Notebook: single and paired substitutions in a nanobody against an ArsR family regulator

Target, an ArsR family transcriptional regulator from Bacteria (possibly one domain of the protein): MRPLTDEQLINPILNCNSKIDILRVLVRAEEPLTGRRIALLGGISGRSCQLSLQALTEAGILIRKVVGRAHTYTLNRDHRLVREVVIPLFQTEDALVS

Starting binder, a nanobody, numbered sequentially along its chain: QVKLQESGGGLVQPGESLTLSCAVSVRDGSIEIMGWYRQAPGKQREMVASINENGTTEYLDSVKGRFTVSRDNTKNTVKLQMNSLKPEDTAIYYCNAAILEGLRLYDYWGQGTQVTVSS

Folding the sequences together gives this model.
Amino acid sequence: MRPLTDEQLINPILNCNSKIDILRVLVRAEEPLTGRRIALLGGISGRSCQLSLQALTEAGILIRKVVGRAHTYTLNRDHRLVREVVIPLFQTEDALVS
Amino acid sequence: QVKLQESGGGLVQPGESLTLSCAVSVRDGSIEIMGWYRQAPGKQREMVASINENGTTEYLDSVKGRFTVSRDNTKNTVKLQMNSLKPEDTAIYYCNAAILEGLRLYDYWGQGTQVTVSS
Repeated sequence: MRPLTDEQLINPILNCNSKIDILRVLVRAEEPLTGRRIALLGGISGRSCQLSLQALTEAGILIRKVVGRAHTYTLNRDHRLVREVVIPLFQTEDALVS
Repeated sequence: QVKLQESGGGLVQPGESLTLSCAVSVRDGSIEIMGWYRQAPGKQREMVASINENGTTEYLDSVKGRFTVSRDNTKNTVKLQMNSLKPEDTAIYYCNAAILEGLRLYDYWGQGTQVTVSS
């Protein structure tokens, strides 16, 4: 039996409420959002949101763009985890509560 | 559909106060954020204050301490109390609502109300 690695691919992107809330907001969004707007939509403190946005961007899950003086964020839909895990996860959650 | 009705703008002297109000009429969906943006002559529209359904707020740095946003979820109204007004606060102020309709989040805008602070 081969031991698993110390890090699972899902843990870094779903290991706290702030990351989960950010991803839920961005699955629903029709347009890129600033970090301030994401924090407000997700009910996340500004600092927790900033740290989580940085981590998710570094992991390749989000795309950050500079528009004027603002940073905007979208899901990286070319990333396999986004397409096959993140988006279906929250679509399933929404279906279960309807 | 969604309608935003703004009120409360006007002409005031520096140091005076104004209260802006906006009533949001929505048939289907939940109002996630209500807030205020402004646009001064020759400048881009900027967020002034926003408030989520739980009462968490965000403010433009230059208005912190002077402006207070509040919302009444029973009446779907948002208010902006503007104290210690300065000439640089002169702008058209727009009500904004972010509304979740099904699985999609949409932004809606009012027609704007003029606020003028005499120099």

Every structure here is modelled, and every effect on binding comes from a computed judgement of the interface, not from an experiment.

The first candidate carries Asn52Asp, in the second binding loop, CDR2. In the starting design, which is the first running best, the Asn52 side chain hydrogen-bonds to the backbone of the target's Leu40 and also rests against that leucine. Binding to the target after Asn52Asp is predicted to be reduced, so the starting design stays in place. The model gives no reliable placement for Asp52, so its contacts cannot be read. A likely reason is that this spot suits an uncharged amide better than a negatively charged carboxylate.

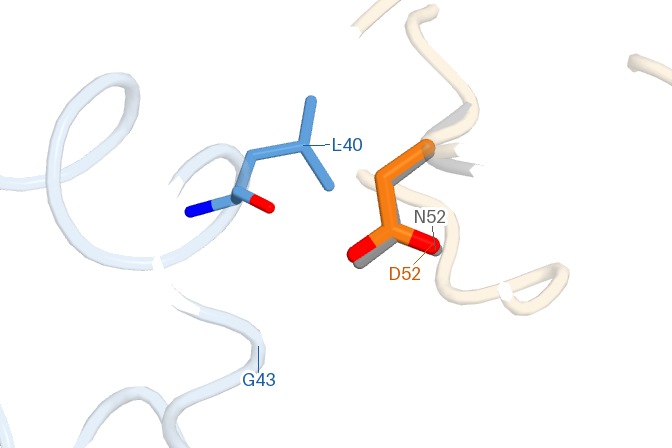
Close-up of the binder's Asn52Asp, laid onto the earlier design's pose, with the old side chain in gray, the new one in orange and the target's Leu40 and Gly43 in blue. Only one of the repeated predictions is pictured each time, with dashes for its possible hydrogen bonds; a bond that most other predictions lack is treated as absent in the text.

The next candidate combines Tyr59Asp, at the end of CDR2, with Asn96Arg, in the third binding loop, CDR3. Tyr59 makes only slight contact with the target's Arg36, while Asn96 hydrogen-bonds to the target's Arg37. Carrying both substitutions, the binder is predicted to bind the target less readily, and the running best is unchanged. Neither new side chain is placed with confidence. Arg96 would bring a positive charge towards the positive Arg37, which may count against it, but the pair was tried together and the loss cannot be divided between them.

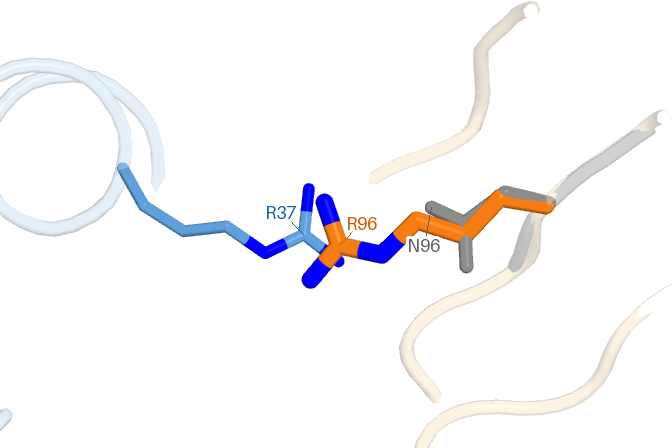
Close-up of the binder's Asn96Arg, laid onto the earlier design's pose, with the target's Arg37.

Glu58Asp follows, again in CDR2. Glu58 only grazes the target's Arg36 and Leu40; the salt bridge to Arg36 comes instead from the binder's Asp61, a framework residue just beyond the loop. The interaction between the target and the Glu58Asp variant is predicted to benefit, and this design becomes the running best. Asp58 now forms the salt bridge with Arg36, the backbone of the binder's Tyr59 adds a hydrogen bond to the same arginine, and Asp61 gives up its own bridge. Aspartate keeps the negative charge on a shorter side chain, and that length probably suits this position better.

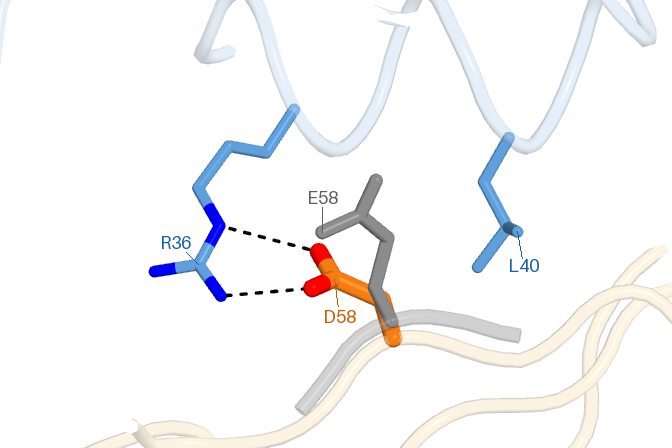
Close-up of the binder's Glu58Asp with the target's Arg36 and Leu40.

Asn54Val and Asp58Glu are tested together, both in CDR2. Asn54 has no lasting contact with the target, and Asp58 holds the salt bridge to Arg36. What the pair does to binding is, by prediction, weaken it severely, and the running best stands. No dependable contacts can be read for Val54 or Glu58. Asp58Glu simply restores the starting residue, whose replacement by aspartate helped when made alone, so it plausibly contributes to the loss. How much Val54 adds is unknown.

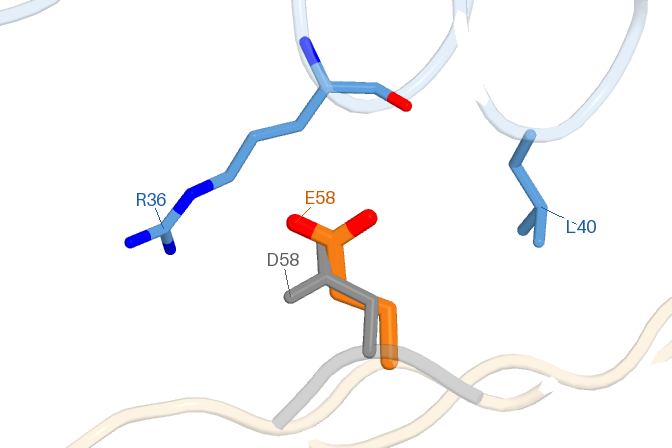
Close-up of the binder's Asp58Glu with the target's Arg36 and Leu40.

Glu53Ser, in CDR2, is paired with Leu103Phe, in CDR3. Glu53 makes no steady contact with the target, whereas Leu103 lies against the target's Asp94. Binding to the target after this double substitution is predicted to be improved, and the design is carried forward. Ser53 still has no steady contact. Phe103 covers Asp94 and now reaches Ser98 as well, although the binder's Arg104 no longer packs against the target's Glu30. The wider aromatic surface of phenylalanine may explain the gain, but no variant separates it from Glu53Ser.

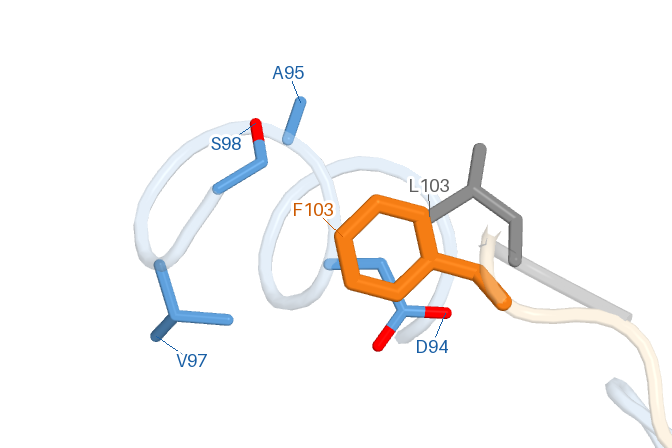
Close-up of the binder's Leu103Phe with the target's Asp94, Ala95, Val97 and Ser98.

Asp58Leu returns to position 58 on its own. Asp58 makes the salt bridge to the target's Arg36. Now bearing a leucine there, the binder is predicted to bind the target less readily, and it is set aside. Leu58 still packs against Arg36, but the salt bridge is gone. The inference is that greasy contact does not make up for a lost negative charge beside this arginine.

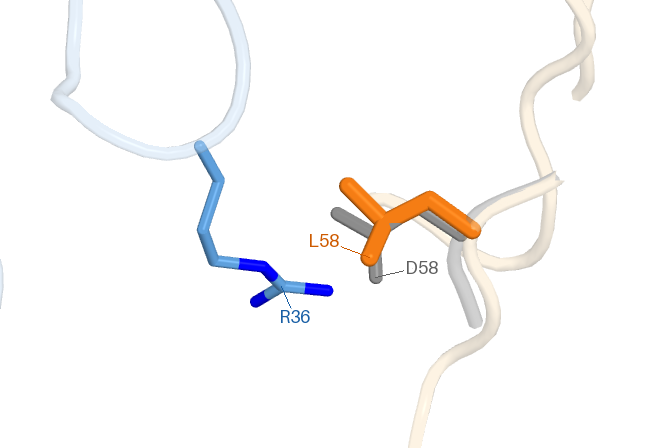
Close-up of the binder's Asp58Leu with the target's Arg36.

Asn52Glu and Asn96Asp come as a pair, one in CDR2 and one in CDR3. Asn52 hydrogen-bonds through its side chain to the backbone of the target's Leu40, and Asn96 hydrogen-bonds to the target's Arg37. The interaction between the target and this double variant is predicted to suffer badly, so the running best does not move. Neither new acid has a trustworthy placement. At position 52, a longer acid fares no better than the aspartate tried earlier, which again fits a preference for the neutral amide. The share due to Asp96 cannot be isolated.

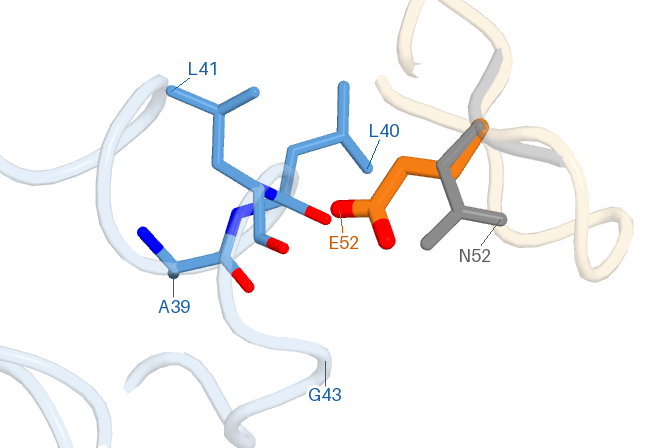
Close-up of the binder's Asn52Glu, laid onto the earlier design's pose, with the target's Ala39, Leu40, Leu41 and Gly43.

Ser50Gly and Asn54Gln are both in CDR2. Ser50 makes glancing contact with the target's Arg37 and Leu40, and Asn54 has no steady partner. What the two do to binding is, by prediction, strengthen it, and the design becomes the running best. Gly50 just grazes Leu40, and Gln54 stays without steady contact. The binder's Met47, a framework residue, now packs on Arg36 and Arg37 and hydrogen-bonds through its backbone to Arg36. In exchange, Ile33 leaves Arg37, Thr56 leaves Leu40, and the Tyr59 backbone bond to Arg36 disappears. Removing the side chain at position 50 may give Met47 room, though the two substitutions were never tried apart.

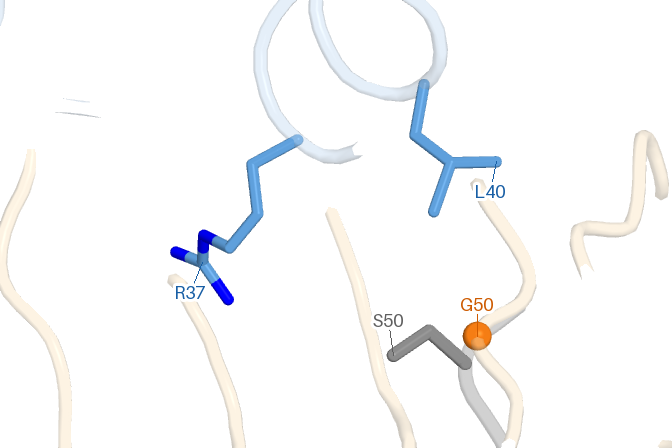
Close-up of the binder's Ser50Gly with the target's Arg37 and Leu40.

Glu32Lys, in the first binding loop, CDR1, is combined with Gly50Lys in CDR2. Glu32 lightly meets the target's Leu41, and Gly50 lightly meets Leu40. Binding to the target after these substitutions is predicted to be strongly reduced, and the running best is kept. The model settles on no confident position for either lysine. Both changes add positive charge to a binder facing a target surface rich in arginine, which is a reasonable suspect, but the blame cannot be split.

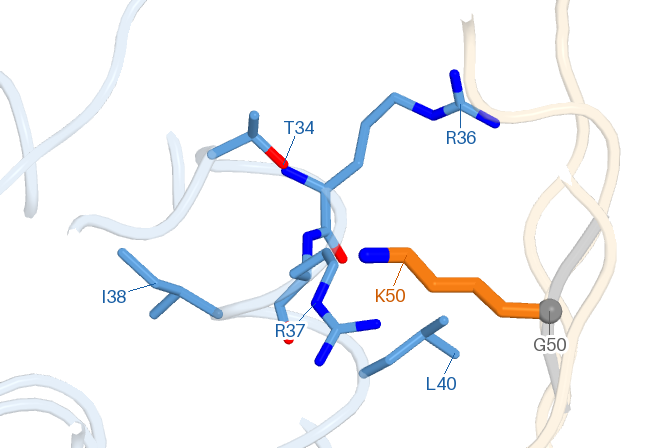
Close-up of the binder's Gly50Lys, laid onto the earlier design's pose, with the target's Thr34, Arg36, Arg37, Ile38 and Leu40.

Gly50Arg is tried with Leu105Val, in CDR3. Gly50 has its slight contact with Leu40. Leu105 does more: it pairs backbone to backbone with the target's Arg28 and packs on Arg28 and Leu41. With both substitutions, the binder is predicted to bind the target much less readily, and the running best remains. No secure contacts can be assigned to Arg50 or Val105. A second bulky, positive residue at position 50 is again part of a large loss, which suits the idea that small and uncharged is better there. Valine's smaller side chain may also cover less of Leu41.

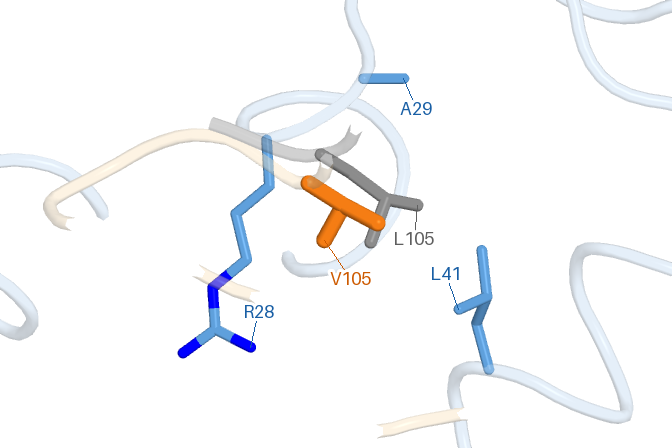
Close-up of the binder's Leu105Val with the target's Arg28, Ala29 and Leu41.

Ile51Thr, in CDR2, and Ala98Pro, in CDR3, form the next pair. Ile51 touches the target's Leu40 only in passing, and Ala98 does the same with Arg37. The interaction between the target and this variant is predicted to suffer badly, leaving the running best as it was. Thr51 keeps its light touch on Leu40, Pro98 lightly meets Arg37 and Leu41, and the binder's Glu32 now packs on Leu41, while Asn52 no longer packs on Leu40. These modest shifts do not account for so large a drop.

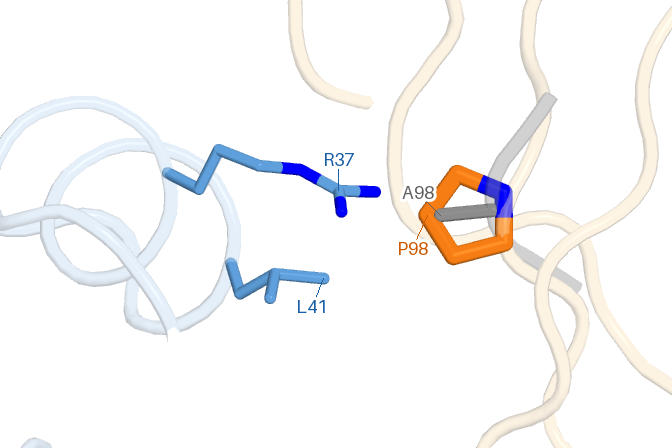
Close-up of the binder's Ala98Pro with the target's Arg37 and Leu41.

Thr56Asn and Asp58Glu are both in CDR2. Thr56 has slight contact with the target's Leu40; Asp58 packs on Arg36 and Leu40 and holds the salt bridge to Arg36. What this pair does to binding is, by prediction, weaken it greatly, and it is not carried forward. Asn56 lightly meets Leu40 and Gly43. Glu58 packs on Leu40 but makes no salt bridge, and the binder's Asp61 takes over the bridge to Arg36. Met47 loses its backbone hydrogen bond to Arg36 and its packing on Arg37, and Asn52 loses its packing on Leu40. Glutamate again seems the poorer acid here, though Asn56 may share the fault.

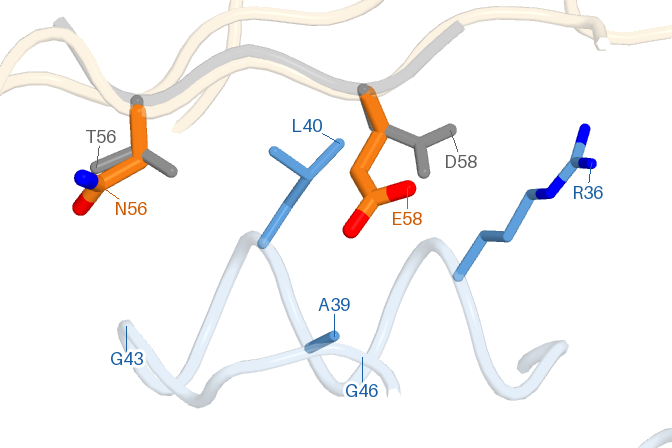
Close-up of the binder's Asp58Glu and Thr56Asn with the target's Arg36, Ala39, Leu40, Gly43 and Gly46.

Ile33Arg, in CDR1, is joined to Asp58Gln, in CDR2. Ile33 packs on the target's Leu40 and Leu41, and Asp58 has its packing and salt bridge at Arg36. Binding to the target after both changes is predicted to be strongly reduced, and the running best holds. Neither side chain is placed reliably. The pair puts a charge where a greasy residue met two leucines and removes a charge that faced an arginine; either could hurt, and the pair does not show which matters more.

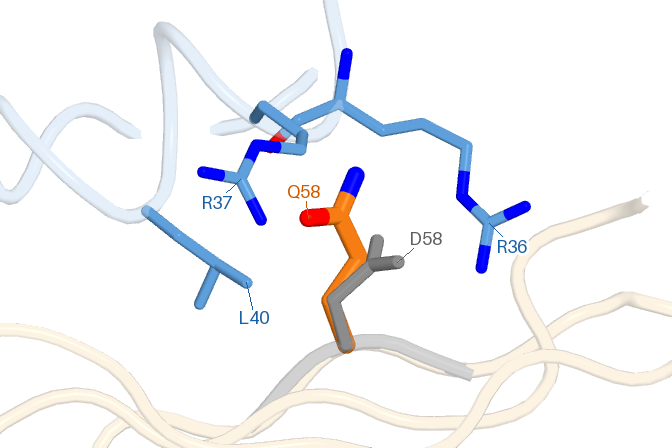
Close-up of the binder's Asp58Gln, laid onto the earlier design's pose, with the target's Arg36, Arg37 and Leu40.

Asp58Arg and Asn96Arg place two arginines at once, in CDR2 and CDR3. Asp58 bridges to the target's Arg36, and Asn96 hydrogen-bonds to Arg37. So altered, the binder is predicted to bind the target far less readily, and the running best is retained. No firm contacts can be read for either arginine. Like charges repel, so setting arginines opposite Arg36 and Arg37 is a probable cause, with the two contributions unresolved.

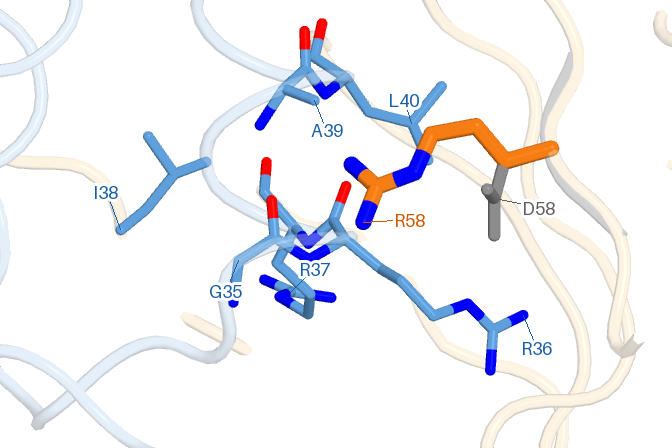
Close-up of the binder's Asp58Arg, laid onto the earlier design's pose, with the target's Gly35, Arg36, Arg37, Ile38, Ala39 and Leu40.

Ile51Val, in CDR2, accompanies Arg104Asn, in CDR3. Ile51 barely meets Leu40. Arg104 is busier: its side chain hydrogen-bonds to the backbone of the target's Val27, and it packs on and forms a salt bridge with Glu30. The interaction between the target and this variant is predicted to suffer, so the running best stays. Val51 keeps the slight contact, while Asn104 only packs on Glu30. Met47 also loses its contacts with Arg36 and Arg37, and the Tyr59 backbone bond to Arg36 returns. The missing positive charge opposite Glu30 is the likeliest reason.

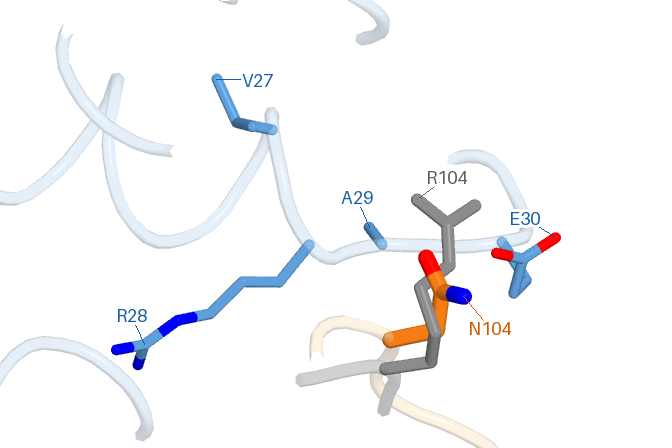
Close-up of the binder's Arg104Asn with the target's Val27, Arg28, Ala29 and Glu30.

Ala98Val is tested alone in CDR3. Ala98 only skims the target's Arg37. What Ala98Val does to binding is, by prediction, strengthen it, and the design becomes the running best. Val98 makes light contact with Arg37 and Leu41, yet the hydrogen bond from the binder's Asn96 to Arg37 is lost. The contacts therefore do not clearly explain the gain; a little more greasy surface near Leu41 may help.

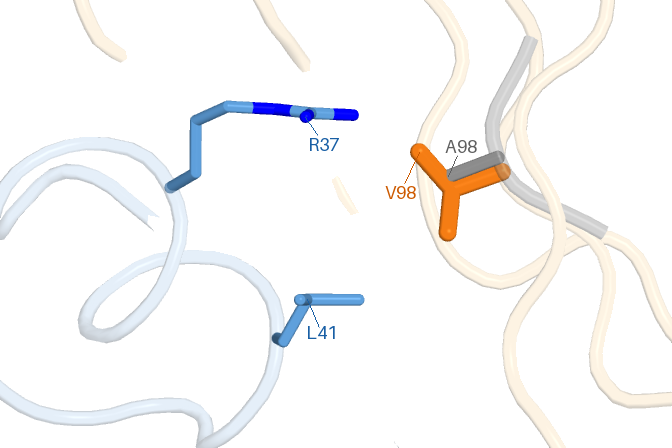
Close-up of the binder's Ala98Val with the target's Arg37 and Leu41.

Ile33Phe, in CDR1, is paired with Asp107Asn, in CDR3. Ile33 packs on Leu40 and Leu41, and Asp107 forms a salt bridge with the target's Arg37. Binding to the target after this pair is predicted to be strongly reduced, and the running best is unaltered. Phe33 packs on Arg37 and Leu40 but no longer on Leu41. Asn107 hydrogen-bonds to Glu31 and Arg37 and packs on Glu31. Several neighbouring contacts also change, some gained and some lost. Giving up the negative charge facing Arg37 probably costs more than the new hydrogen bonds return, although Phe33 may contribute.

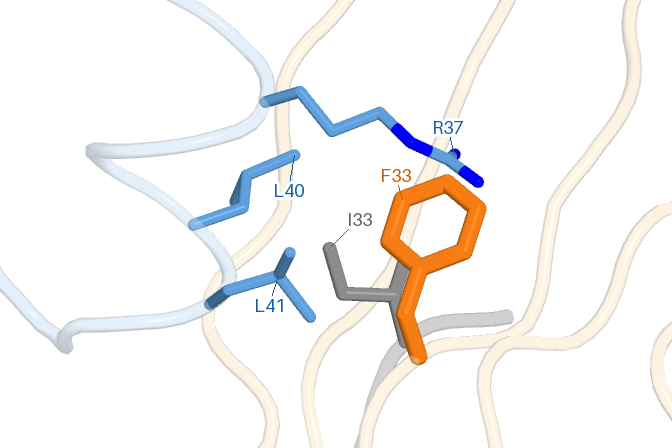
Close-up of the binder's Ile33Phe with the target's Arg37, Leu40 and Leu41.

Asp58Thr, in CDR2, and Arg104Ser, in CDR3, are made together. Asp58 packs on Arg36 and Leu40 and bridges to Arg36. Arg104 hydrogen-bonds to the backbone of Val27, packs on Arg28 and Glu30, and bridges to Glu30, though it also lies near the like-charged Arg77 of the target. With both replaced, the binder is predicted to bind the target less readily, and it is dropped. Thr58 packs only on Leu40, and Ser104 packs on and hydrogen-bonds to Glu30. The Tyr59 backbone bond to Arg36 returns as that of Met47 goes. Two salt bridges vanish together, which fits the loss.

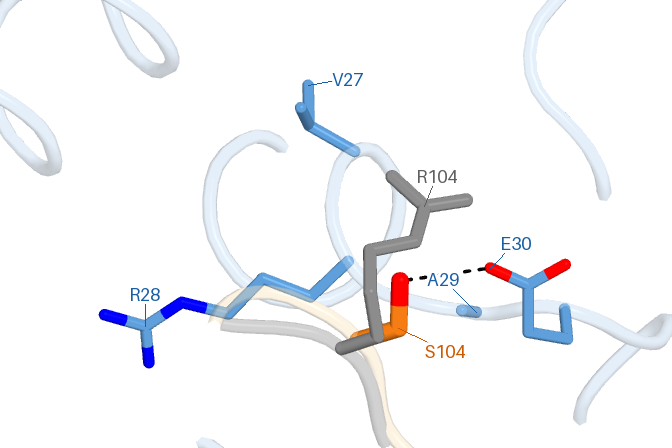
Close-up of the binder's Arg104Ser with the target's Val27, Arg28, Ala29 and Glu30.

Thr57Tyr, in CDR2, is made alone. Thr57 has only slight contact with the target's Leu40. The interaction between the target and the Thr57Tyr variant is predicted to suffer, so the running best is kept. Tyr57 touches Leu40 no more firmly than threonine did. Asn96 regains its hydrogen bond to Arg37, while Met47 loses its backbone bond to Arg36. The larger aromatic ring appears to bring bulk without useful packing.

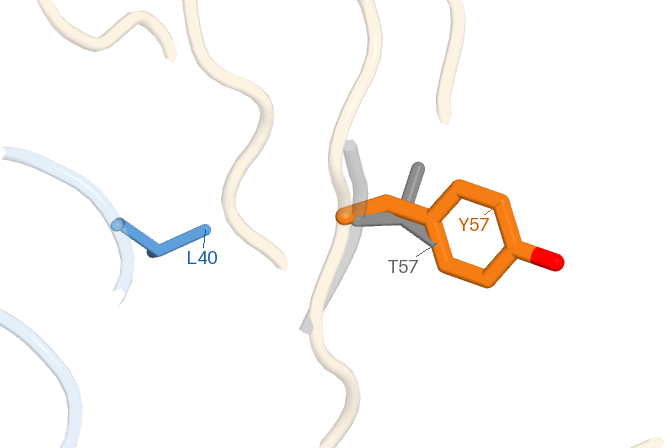
Close-up of the binder's Thr57Tyr with the target's Leu40.

The overall best is therefore the design that took on Ala98Val, which also carries Ser50Gly, Glu53Ser, Asn54Gln, Glu58Asp and Leu103Phe. It is predicted to bind far better than the starting design: QVKLQESGGGLVQPGESLTLSCAVSVRDGSIEIMGWYRQAPGKQREMVAGINSQGTTDYLDSVKGRFTVSRDNTKNTVKLQMNSLKPEDTAIYYCNAVILEGFRLYDYWGQGTQVTVSS

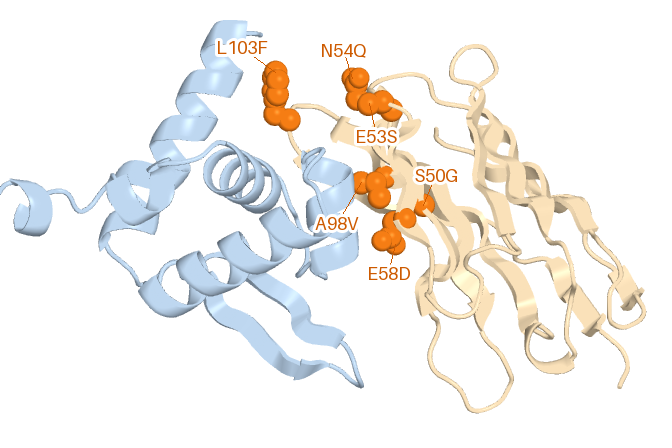
The whole final complex, with the target in pale blue, the binder in pale orange and the side chains that differ from the start as orange spheres.

Taken together, the predictions favor a binder that answers this target's charges with opposite ones and covers its leucines with greasy side chains. Position 58 is the clearest case. Aspartate facing Arg36 beats glutamate and leucine in single substitutions, and the pairs containing glutamine, arginine or threonine there all lose. Asp107 facing Arg37 and Arg104 facing Glu30 look worth keeping for the same reason, though both were altered only alongside other residues.

Position 52 favors asparagine, whose side chain reaches the backbone of Leu40; aspartate loses alone, and glutamate loses in a pair. Ile33 and Leu105 supply greasy contact with Leu41, and their replacements appear only in losing pairs. Phenylalanine at 103, beside Asp94 and Ser98, and glycine at 50 both arrived in winning pairs, so their value is likely but not isolated. Valine at 98 helps on its own.

What to avoid, on these predictions, is added positive charge near Arg36 and Arg37, bulk at position 50, and the loss of a salt bridge in exchange for packing or a neutral hydrogen bond. A larger side chain is not better by default, as tyrosine at 57 shows. Asn96 deserves a lighter rule: arginine and aspartate there appear only in losing pairs, yet the best design does without its hydrogen bond to Arg37.